Engineer: We start from two sequences. The target is a BFD-like [2Fe-2S]-binding domain-containing protein from Planctomycetota: MKPDDNLCLCFHVSRRKVEQFIRVEQPRRASELSQCFGAGTGCGWCRPFLQRLFDSSQPDSESLPEPERYQSDRQDYRQQQSGER

The binder is an antibody Fv, numbered sequentially along each chain: VH: DVQLQESGPSLVKPSQTLSLTCSVTGDSVTSNIWSWIRKFPGNRLEYMGYVEADGETYYNPSLKSRISITRDTSKNQYYLDLNSVTTEDTATYYCANGWGSYWGQGTLVTVSA VL: DIVLTQSPATLSVTPGNSVSLSCRASQSIDSYLHWYQQKSHESPRLLIKAAYTLVSGIPSRFSGSGSGTDFTLSINSVETEDFGMYFCQQLFSPPRTFGGGTKLEIK

Modelled complex:
């Protein structure tokens, strides 16, 4: 996942915006990343990845999935979340 | 500055479709979550649903068979359609961004024969 | 659905006194909770985001605390402009839900 790829697909929040928020605002919890344009408050798919960036000493070096895999796995997550057929 | 404005009829007959428009300025309907919320008499708020930046929708299960949220990116508007209304759907309807920081001023819709 | 239970339903207070409003979630919602104020004939106004972060432009007499299931909105030295309805909202899991509200009224 490149810096300009969207980490939160619900709000179109890029990885770069999240990393910049961490650096500038120095949040005390991962849930404060929701203040970065609402990240993590849609379907919730991106929350584990927000946590990973938050916990990292060097967020820009974190290995995150490629956009195609990330989007595909999110679709599976959303279907499980709804429980619908 | 982001601004939202609801528009549509104030009176709808039972069994008809309630249709509302939210006009958005200062942000794009393709770059955020955009929501519909209603407030019933008696101060009960219900989150009806939303459209995500990628166009995917979420509907409250209580409304799932009756609700549709769509958008027109060229007009920068999004819409609520609520089918088969009853008097129980009488409420003030709000549009809001997904974070909840910007709300329209609300429009009262009365469902009455 | 995540149920938010607000208490008390009505809170009567003399201006100048401090109050606390409770919101309790039926399961953990971390800090994904907003507090809104709504006065008669107005739209909801976001006061506190993410459980405890004061929104820019909201008076500092408002504060939020809590995480998990138990949340509190505190108003230090209530002013006459503060009377109205207060709602909590969870943004943790769809459907997003609101509490039933607390009416803050003059004693």
């Amino acid at each position: 996942m490149k810096p300009d790829d969207n980490l939160c697909l619900c709000f179109h929040v890029s990885r770069r915006k999240v990393e910049q928020f961490i650096r500038v605002e120095q949040p005390r919890r991962a849930s404060e990343l929701s203040q970065c344009f609402g990240a993590g408050t849609g379907c919730g798919w991106c929350r584990p990845f927000l946590q990973r960036l938050f916990d990292s000493s060097q967020p820009d070096s974190e290995s995150l999935p490629e956009p195609e895999r990330y989007q595909s796995d999110r679709q599976d997550y959303r279907q499980q979340q709804s429980g619908e057929r | 500055d982001v601004q939202l404005q609801e528009s549509g009829p104030s009176l709808v007959k039972p069994s008809q479709t309630l249709s509302l428009t939210c006009s958005v300025t200062g942000d794009s309907v393709t770059s955020n979550i955009w929501s519909w919320i209603r407030k019933f008499p008696g101060n009960r708020l219900e989150y009806m649903g939303y459209v995500e930046a990628d166009g995917e929708t979420y509907y409250n299960p209580s409304l799932k068979s009756r609700i549709s949220i769509t958008r027109d990116t060229s007009k920068n508007q999004y819409y609520l359609d609520l089918n088969s209304v009853t008097t129980e759907d009488t409420a003030t309807y709000y549009c809001a961004n997904g974070w909840g920081s910007y709300w329209g001023q609300g429009t009262l819709v009365t469902v009455s024969a | 659905d995540i149920v938010l239970t607000q208490s008390p339903a009505t809170l009567s207070v003399t201006p100048g006194n401090s109050v606390s409003l409770s919101c309790r979630a039926s399961q953990s919602i971390d800090s994904y909770l907003h507090w809104y104020q709504q006065k008669s004939h107005e739209s909801p106004r976001l006061l506190i985001k993410a459980a405890y972060t004061l929104v820019s432009g909201i008076p500092s007499r408002f504060s939020g605390s809590g995480s998990g299931t138990d949340f509190t909105l505190s108003i230090n030295s209530v002013e006459t402009e503060d009377f109205g309805m207060y709602f909590c909202q969870q943004l943790f899991s769809p459907p997003r839900t609101f509490g039933g509200g607390t009416k803050l009224e003059i004693k």

Where do they meet?

Analyst: I'll mark antibody residues heavy or light; unmarked ones are the target's. The heavy chain covers the loop around Cys10, Phe11 and His12 and reaches the helix bearing Arg74 and Arg78. The light chain meets Arg29, the helix from Ser31 to Gln35, Thr41 and Arg47. All structures and binding effects here are computed, and none has been tested experimentally.

Engineer: The first trial is heavy Trp99 to Phe, in CDR-H3. What happens?

Analyst: It ranks about level with the start. Tryptophan lies against Ser34, Gln35, Gly38 and Thr41, whereas the smaller ring keeps only Ser34 and Gly38. The start remains the working design.

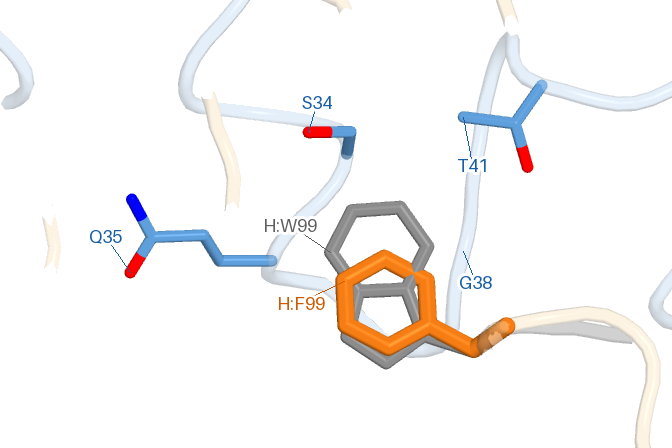
Heavy Trp99 to Phe beside Ser34, Gln35, Gly38 and Thr41, with the old side chain gray, the new one orange and target residues blue. In every panel, a dashed line is a polar contact in that particular model; only those that persist from model to model count as bonds in the text.

Engineer: And heavy Trp99 to Tyr?

Analyst: The modelled interface improves. Tyrosine packs like phenylalanine but also hydrogen-bonds to Ser34, and light Arg96 gains a hydrogen bond to Thr41. Since phenylalanine brings no gain, the hydroxyl probably makes the difference. Heavy Tyr99 enters the working design.

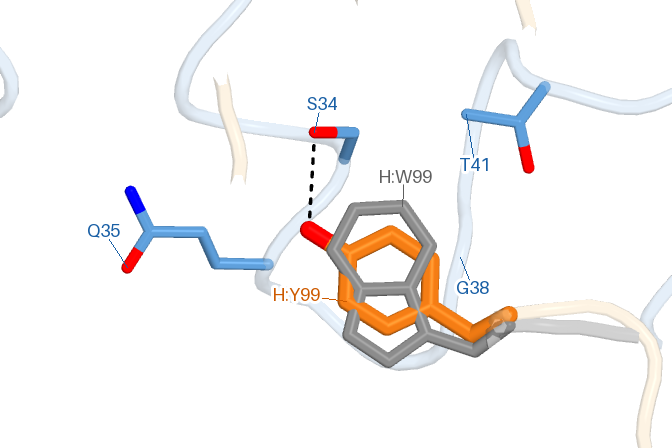
Heavy Trp99 to Tyr beside Ser34, Gln35, Gly38 and Thr41.

Engineer: What about heavy Tyr58 to Phe, in CDR-H2?

Analyst: The ranking hardly moves. Tyrosine only grazes Arg78 and phenylalanine makes no lasting contact, so the hydroxyl seems dispensable. Tyrosine stays.

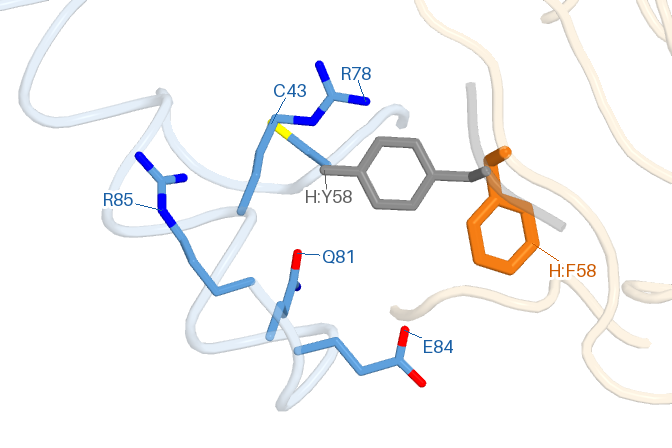
Heavy Tyr58 to Phe near Arg78, Gln81 and Arg85.

Engineer: Heavy Asp54 to Glu, in the same loop?

Analyst: It scores about even. The longer acid gives up a salt bridge to Arg74, but contacts Leu9 and hydrogen-bonds to His12. The exchange may simply balance out, and aspartate is retained.

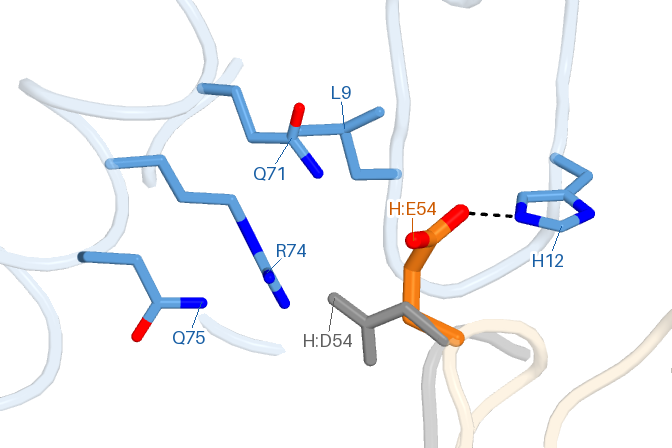
Heavy Asp54 to Glu near Leu9, His12 and Arg74.

Engineer: How does heavy Tyr58 to Ser fare?

Analyst: No real change is expected. Serine brushes Arg78 much as tyrosine does, suggesting that the ring contributes little either. The working design stands.

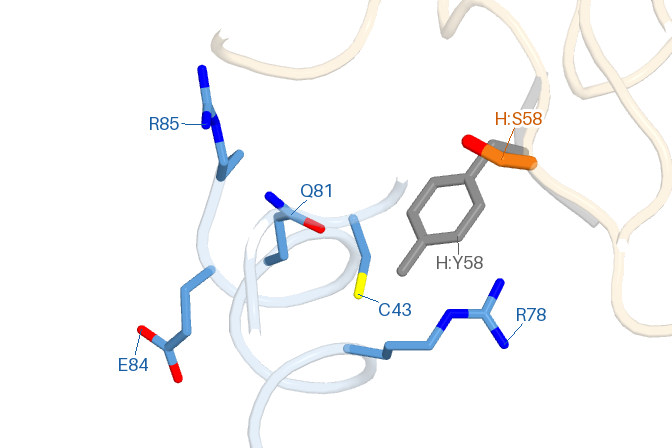
Heavy Tyr58 to Ser near Arg78, Gln81 and Arg85.

Engineer: Heavy Gly98 to Met, in CDR-H3?

Analyst: That ranks far worse and is dropped. Glycine sits at the edge of Phe11, and with methionine the complex cannot be placed reliably. The side chain may lack room, or the loop may need glycine's backbone freedom.

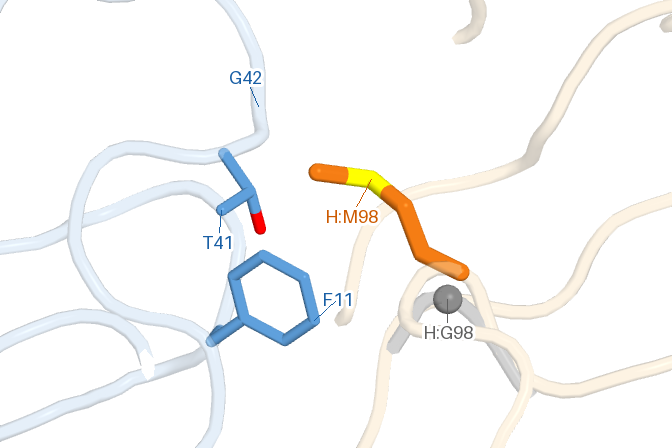
Heavy Gly98 to Met, overlaid on the earlier pose, near Phe11, Thr41 and Gly42.

Engineer: What does heavy Glu52 to Asp do in CDR-H2?

Analyst: It is expected to help, and we carry it forward. Glutamate pairs with Arg74 and Arg78; aspartate keeps Arg74 and the packing against Cys10. Heavy Asp54 gains a hydrogen bond to His12, while light Ser31 switches from Arg29 to target Ser31. Perhaps the shorter acid lets the loop sit more snugly.

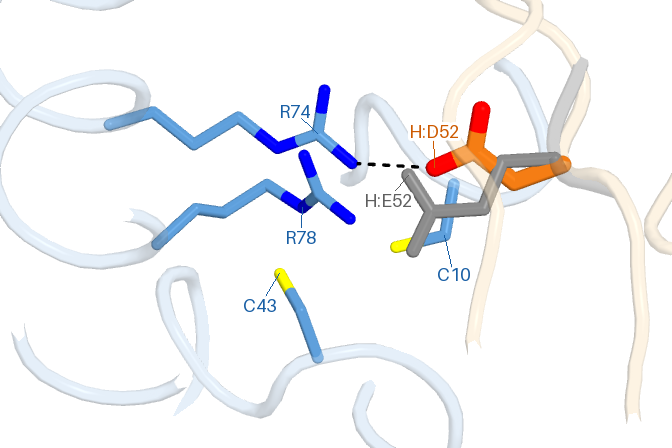
Heavy Glu52 to Asp near Cys10, Arg74 and Arg78.

Engineer: Then heavy Asp52 to Val?

Analyst: The modelled interface deteriorates sharply. Valine touches Phe11 but cannot pair with Arg74. The antibody shifts, and heavy Ala53 loses its backbone hydrogen bond to Cys10. I infer that an acid here helps anchor the loop, so aspartate stays.

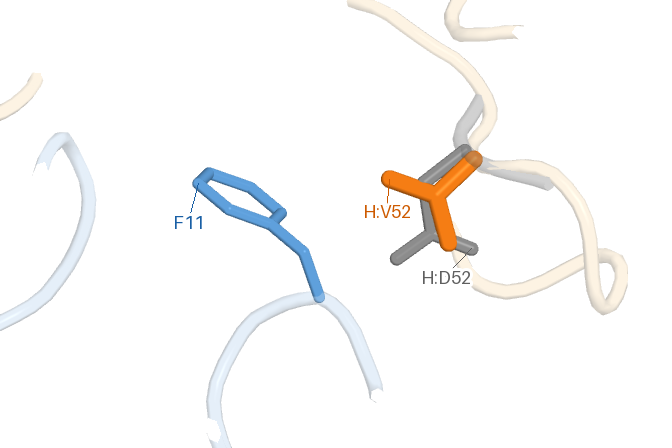
Heavy Asp52 to Val beside Phe11, with the old binder overlaid on the new pose.

Engineer: What about heavy Tyr99 to His?

Analyst: It scores below the working design. Histidine leaves Ser34 and Gly38 for Phe11 and Phe37, hydrogen-bonding to the Phe37 backbone. That apparently compensates poorly for tyrosine's contacts, and we keep tyrosine.

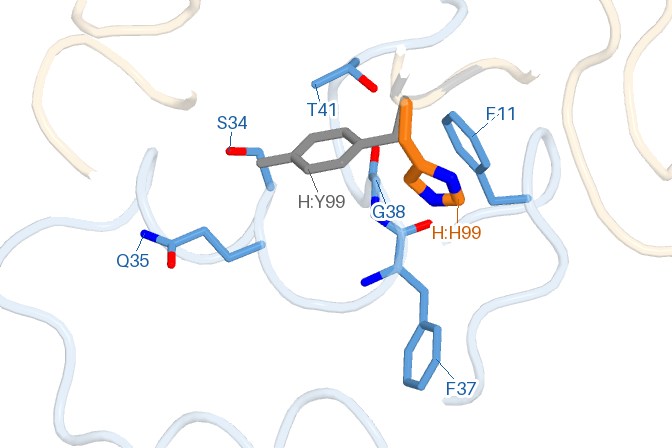
Heavy Tyr99 to His among Phe11, Ser34, Phe37 and Gly38.

Engineer: Light Arg96 to Lys, in CDR-L3?

Analyst: The two rank about equally. Both basic side chains donate a hydrogen bond to the Thr41 backbone, so the local chemistry is preserved. Arginine remains.

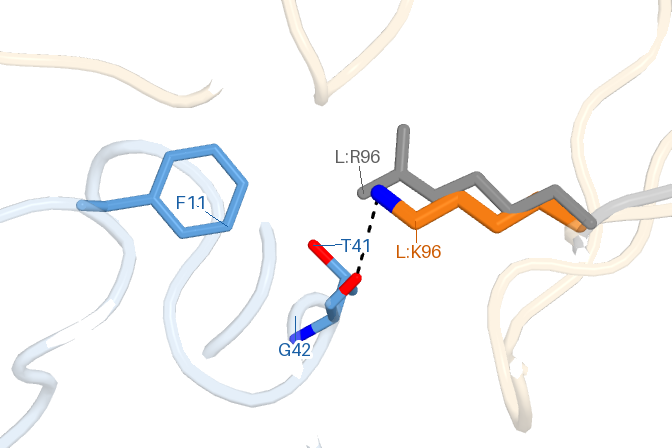
Light Arg96 to Lys near Phe11, Thr41 and Gly42.

Engineer: How about heavy Tyr50 to Ile, in CDR-H2?

Analyst: This is expected to hurt, so tyrosine stays. Its ring rests on Gly42, which isoleucine fails to engage, and some light-chain contacts with target Ser31 and Gln35 disappear. Glycine leaves the backbone exposed, which plausibly suits a long, flat side chain.

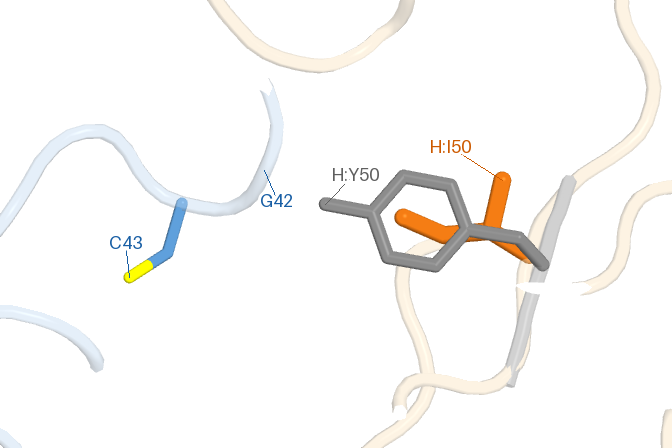
Heavy Tyr50 to Ile near Gly42 and Cys43.

Engineer: And light Arg96 to Ser?

Analyst: The ranking is essentially unchanged. Serine loses the hydrogen bond to the Thr41 backbone, while heavy Tyr99 gains packing on Thr41. That bond therefore looks optional, though the working design keeps arginine.

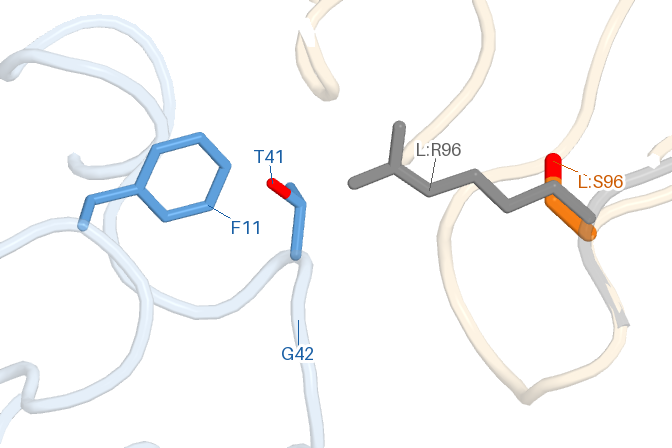
Light Arg96 to Ser near Phe11, Thr41 and Gly42.

Engineer: This trial combines heavy Ile33 to Trp, heavy Ala53 to Trp and light Tyr32 to Lys. The result?

Analyst: It scores far below the working design and is discarded. No dependable arrangement emerges. Originally, heavy Ile33 in CDR-H1 and heavy Ala53 fit against Cys10 and Phe11, while light Tyr32 in CDR-L1 spans target Ser31, Ser34, Thr41 and Arg47. Tryptophans could crowd the loop, and lysine could repel Arg47, but we cannot separate those effects.

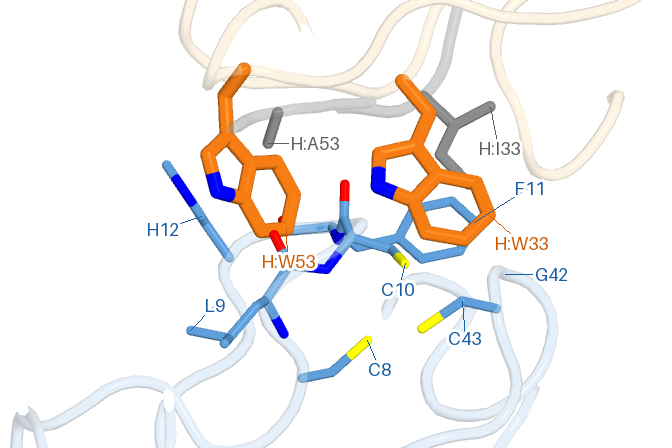
Heavy Ile33 to Trp and Ala53 to Trp, overlaid on the earlier pose, near Cys10, Phe11 and His12.

Engineer: What about heavy Ser31 to Phe, heavy Asp54 to Val and light Tyr32 to Gln together?

Analyst: The set ranks much worse and is left behind. Heavy Phe31 reaches His12, but heavy Val54 loses aspartate's bonds to His12 and Arg74. Light Gln32 hydrogen-bonds to Ser34 and the target Ser31 backbone, replacing tyrosine's broad packing. Light Asp30 also loses its salt bridge to Arg29. No single substitution can take the blame.

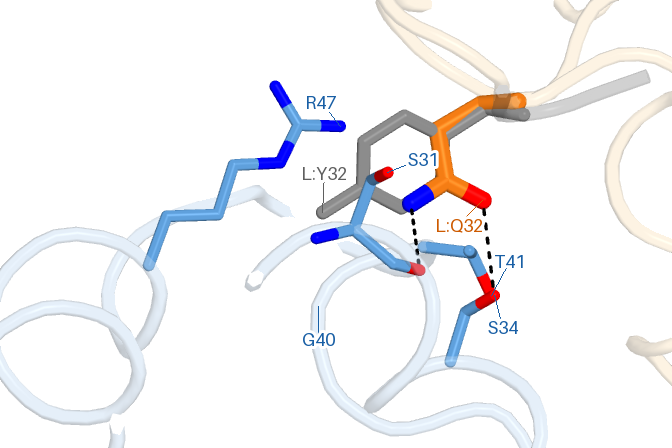
Light Tyr32 to Gln near target Ser31, Ser34, Thr41 and Arg47.

Engineer: Heavy Ile33 to Leu, by itself?

Analyst: That ranks better and joins the working design. Leucine keeps Phe11 but lets go of Cys10, and heavy Tyr99 gains contact with Gln35. Its different branching may fit Phe11 more comfortably, although the contacts don't clearly explain the gain.

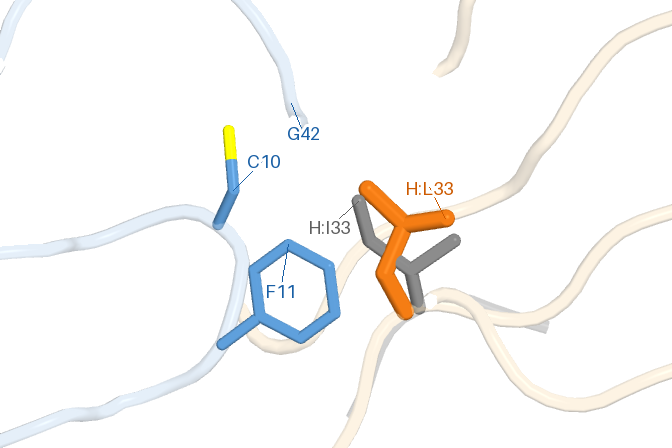
Heavy Ile33 to Leu near Cys10, Phe11 and Gly42.

Engineer: Light Ser31 to Val, in CDR-L1?

Analyst: It scores much the same, so serine stays. A hydrogen bond to target Ser31 gives way to packing on that residue and Arg29, while light Tyr52 loses contact with Arg29. It looks like an even trade.

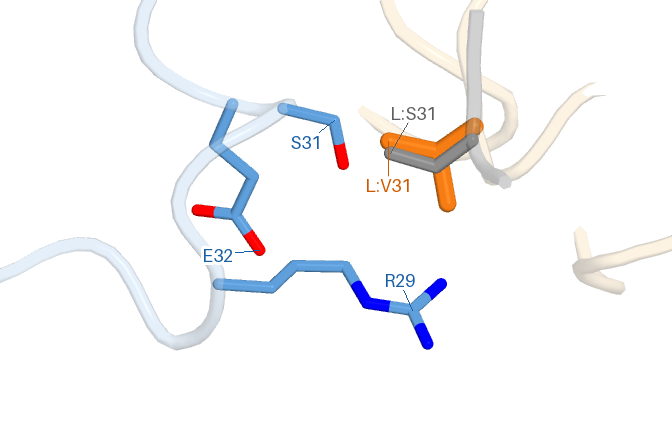
Light Ser31 to Val near target Arg29, Ser31 and Glu32.

Engineer: And heavy Tyr58 to Asp with light Ser31 to Val and light Leu33 to Phe?

Analyst: The modelled interface improves, and all three are carried forward. Heavy Asp58 forms a salt bridge with Arg85, where tyrosine had no stable partner. Light Val31 packs as it did alone, and light position 33 stays clear of the target with either side chain. The new charge pair is a plausible cause, but it is never tried in isolation, and light Phe33 could act indirectly.

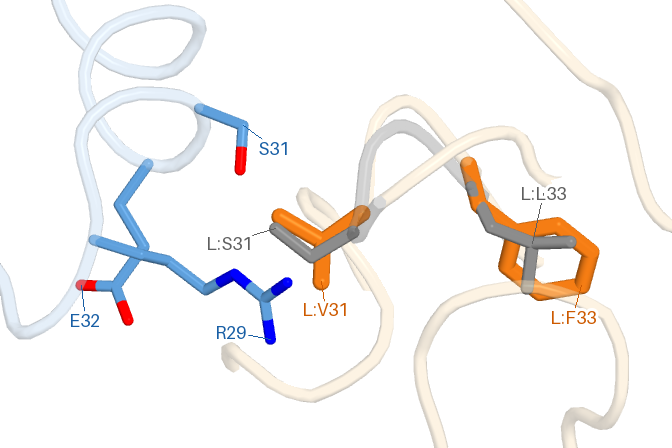
Light Ser31 to Val and Leu33 to Phe, with target Arg29, Ser31 and Glu32.

Engineer: What of heavy Leu33 to Phe, heavy Glu56 to Ile and heavy Asp58 to Phe?

Analyst: Together they are expected to hurt, and none is kept. Heavy Phe33 spreads over Cys10, Phe11 and Gly42, while heavy Tyr50 loses Gly42. Heavy Ile56 still touches Arg78 but without a salt bridge, and heavy Phe58 gives up Arg85. Lost charge pairing may outweigh the added packing, though the substitutions aren't separated.

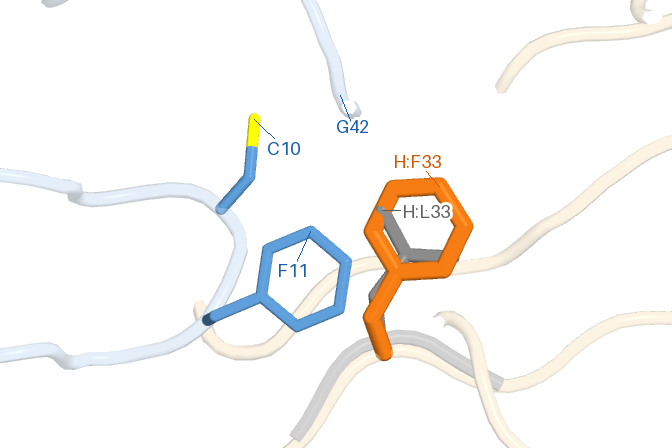
Heavy Leu33 to Phe near Cys10, Phe11 and Gly42.

Engineer: Which design comes out best overall?

Analyst: The working design, with heavy Leu33, Asp52, Asp58 and Tyr99 and light Val31 and Phe33. It ranks far better than the start, and its interface is predicted with confidence. Its sequence is: VH: DVQLQESGPSLVKPSQTLSLTCSVTGDSVTSNLWSWIRKFPGNRLEYMGYVDADGETDYNPSLKSRISITRDTSKNQYYLDLNSVTTEDTATYYCANGYGSYWGQGTLVTVSA VL: DIVLTQSPATLSVTPGNSVSLSCRASQSIDVYFHWYQQKSHESPRLLIKAAYTLVSGIPSRFSGSGSGTDFTLSINSVETEDFGMYFCQQLFSPPRTFGGGTKLEIK

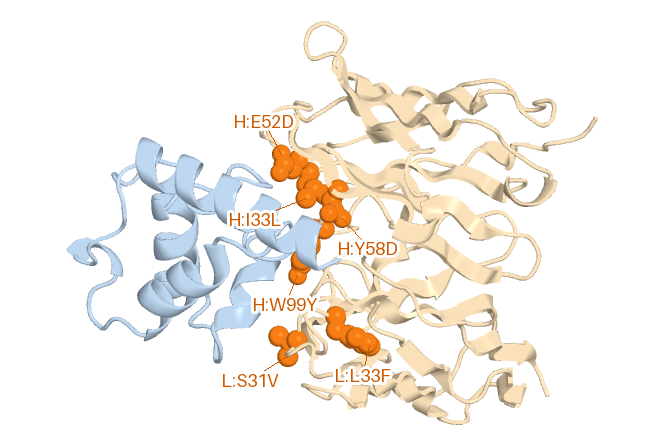
The final complex, with the target pale blue, the binder pale orange and side chains that differ from the start as orange spheres.

Engineer: So what does this target want from a binder?

Analyst: The predictions favor an acidic CDR-H2 facing the target's arginines: heavy Asp52 and Asp54 at Arg74, heavy Glu56 at Arg78 and heavy Asp58 at Arg85. The evidence is clearest at heavy 52, where aspartate ranks above glutamate and far above valine.

Around Cys10 and Phe11, they favor leucine at heavy 33 and glycine at heavy 98, with heavy Ala53 making a backbone hydrogen bond to Cys10. Tyrosine suits heavy 99, where it bonds to Ser34, and heavy 50, where it covers Gly42. Light Tyr32 packs broadly and looks worth keeping, though it only changes alongside other substitutions. Light 31 and 96 tolerate the alternatives tried.

The things to avoid are trading those acids for hydrophobic residues, adding bulk beside the Phe11 loop, and replacing the heavy-chain interface tyrosines with side chains that lose their contacts with Ser34 and Gly42.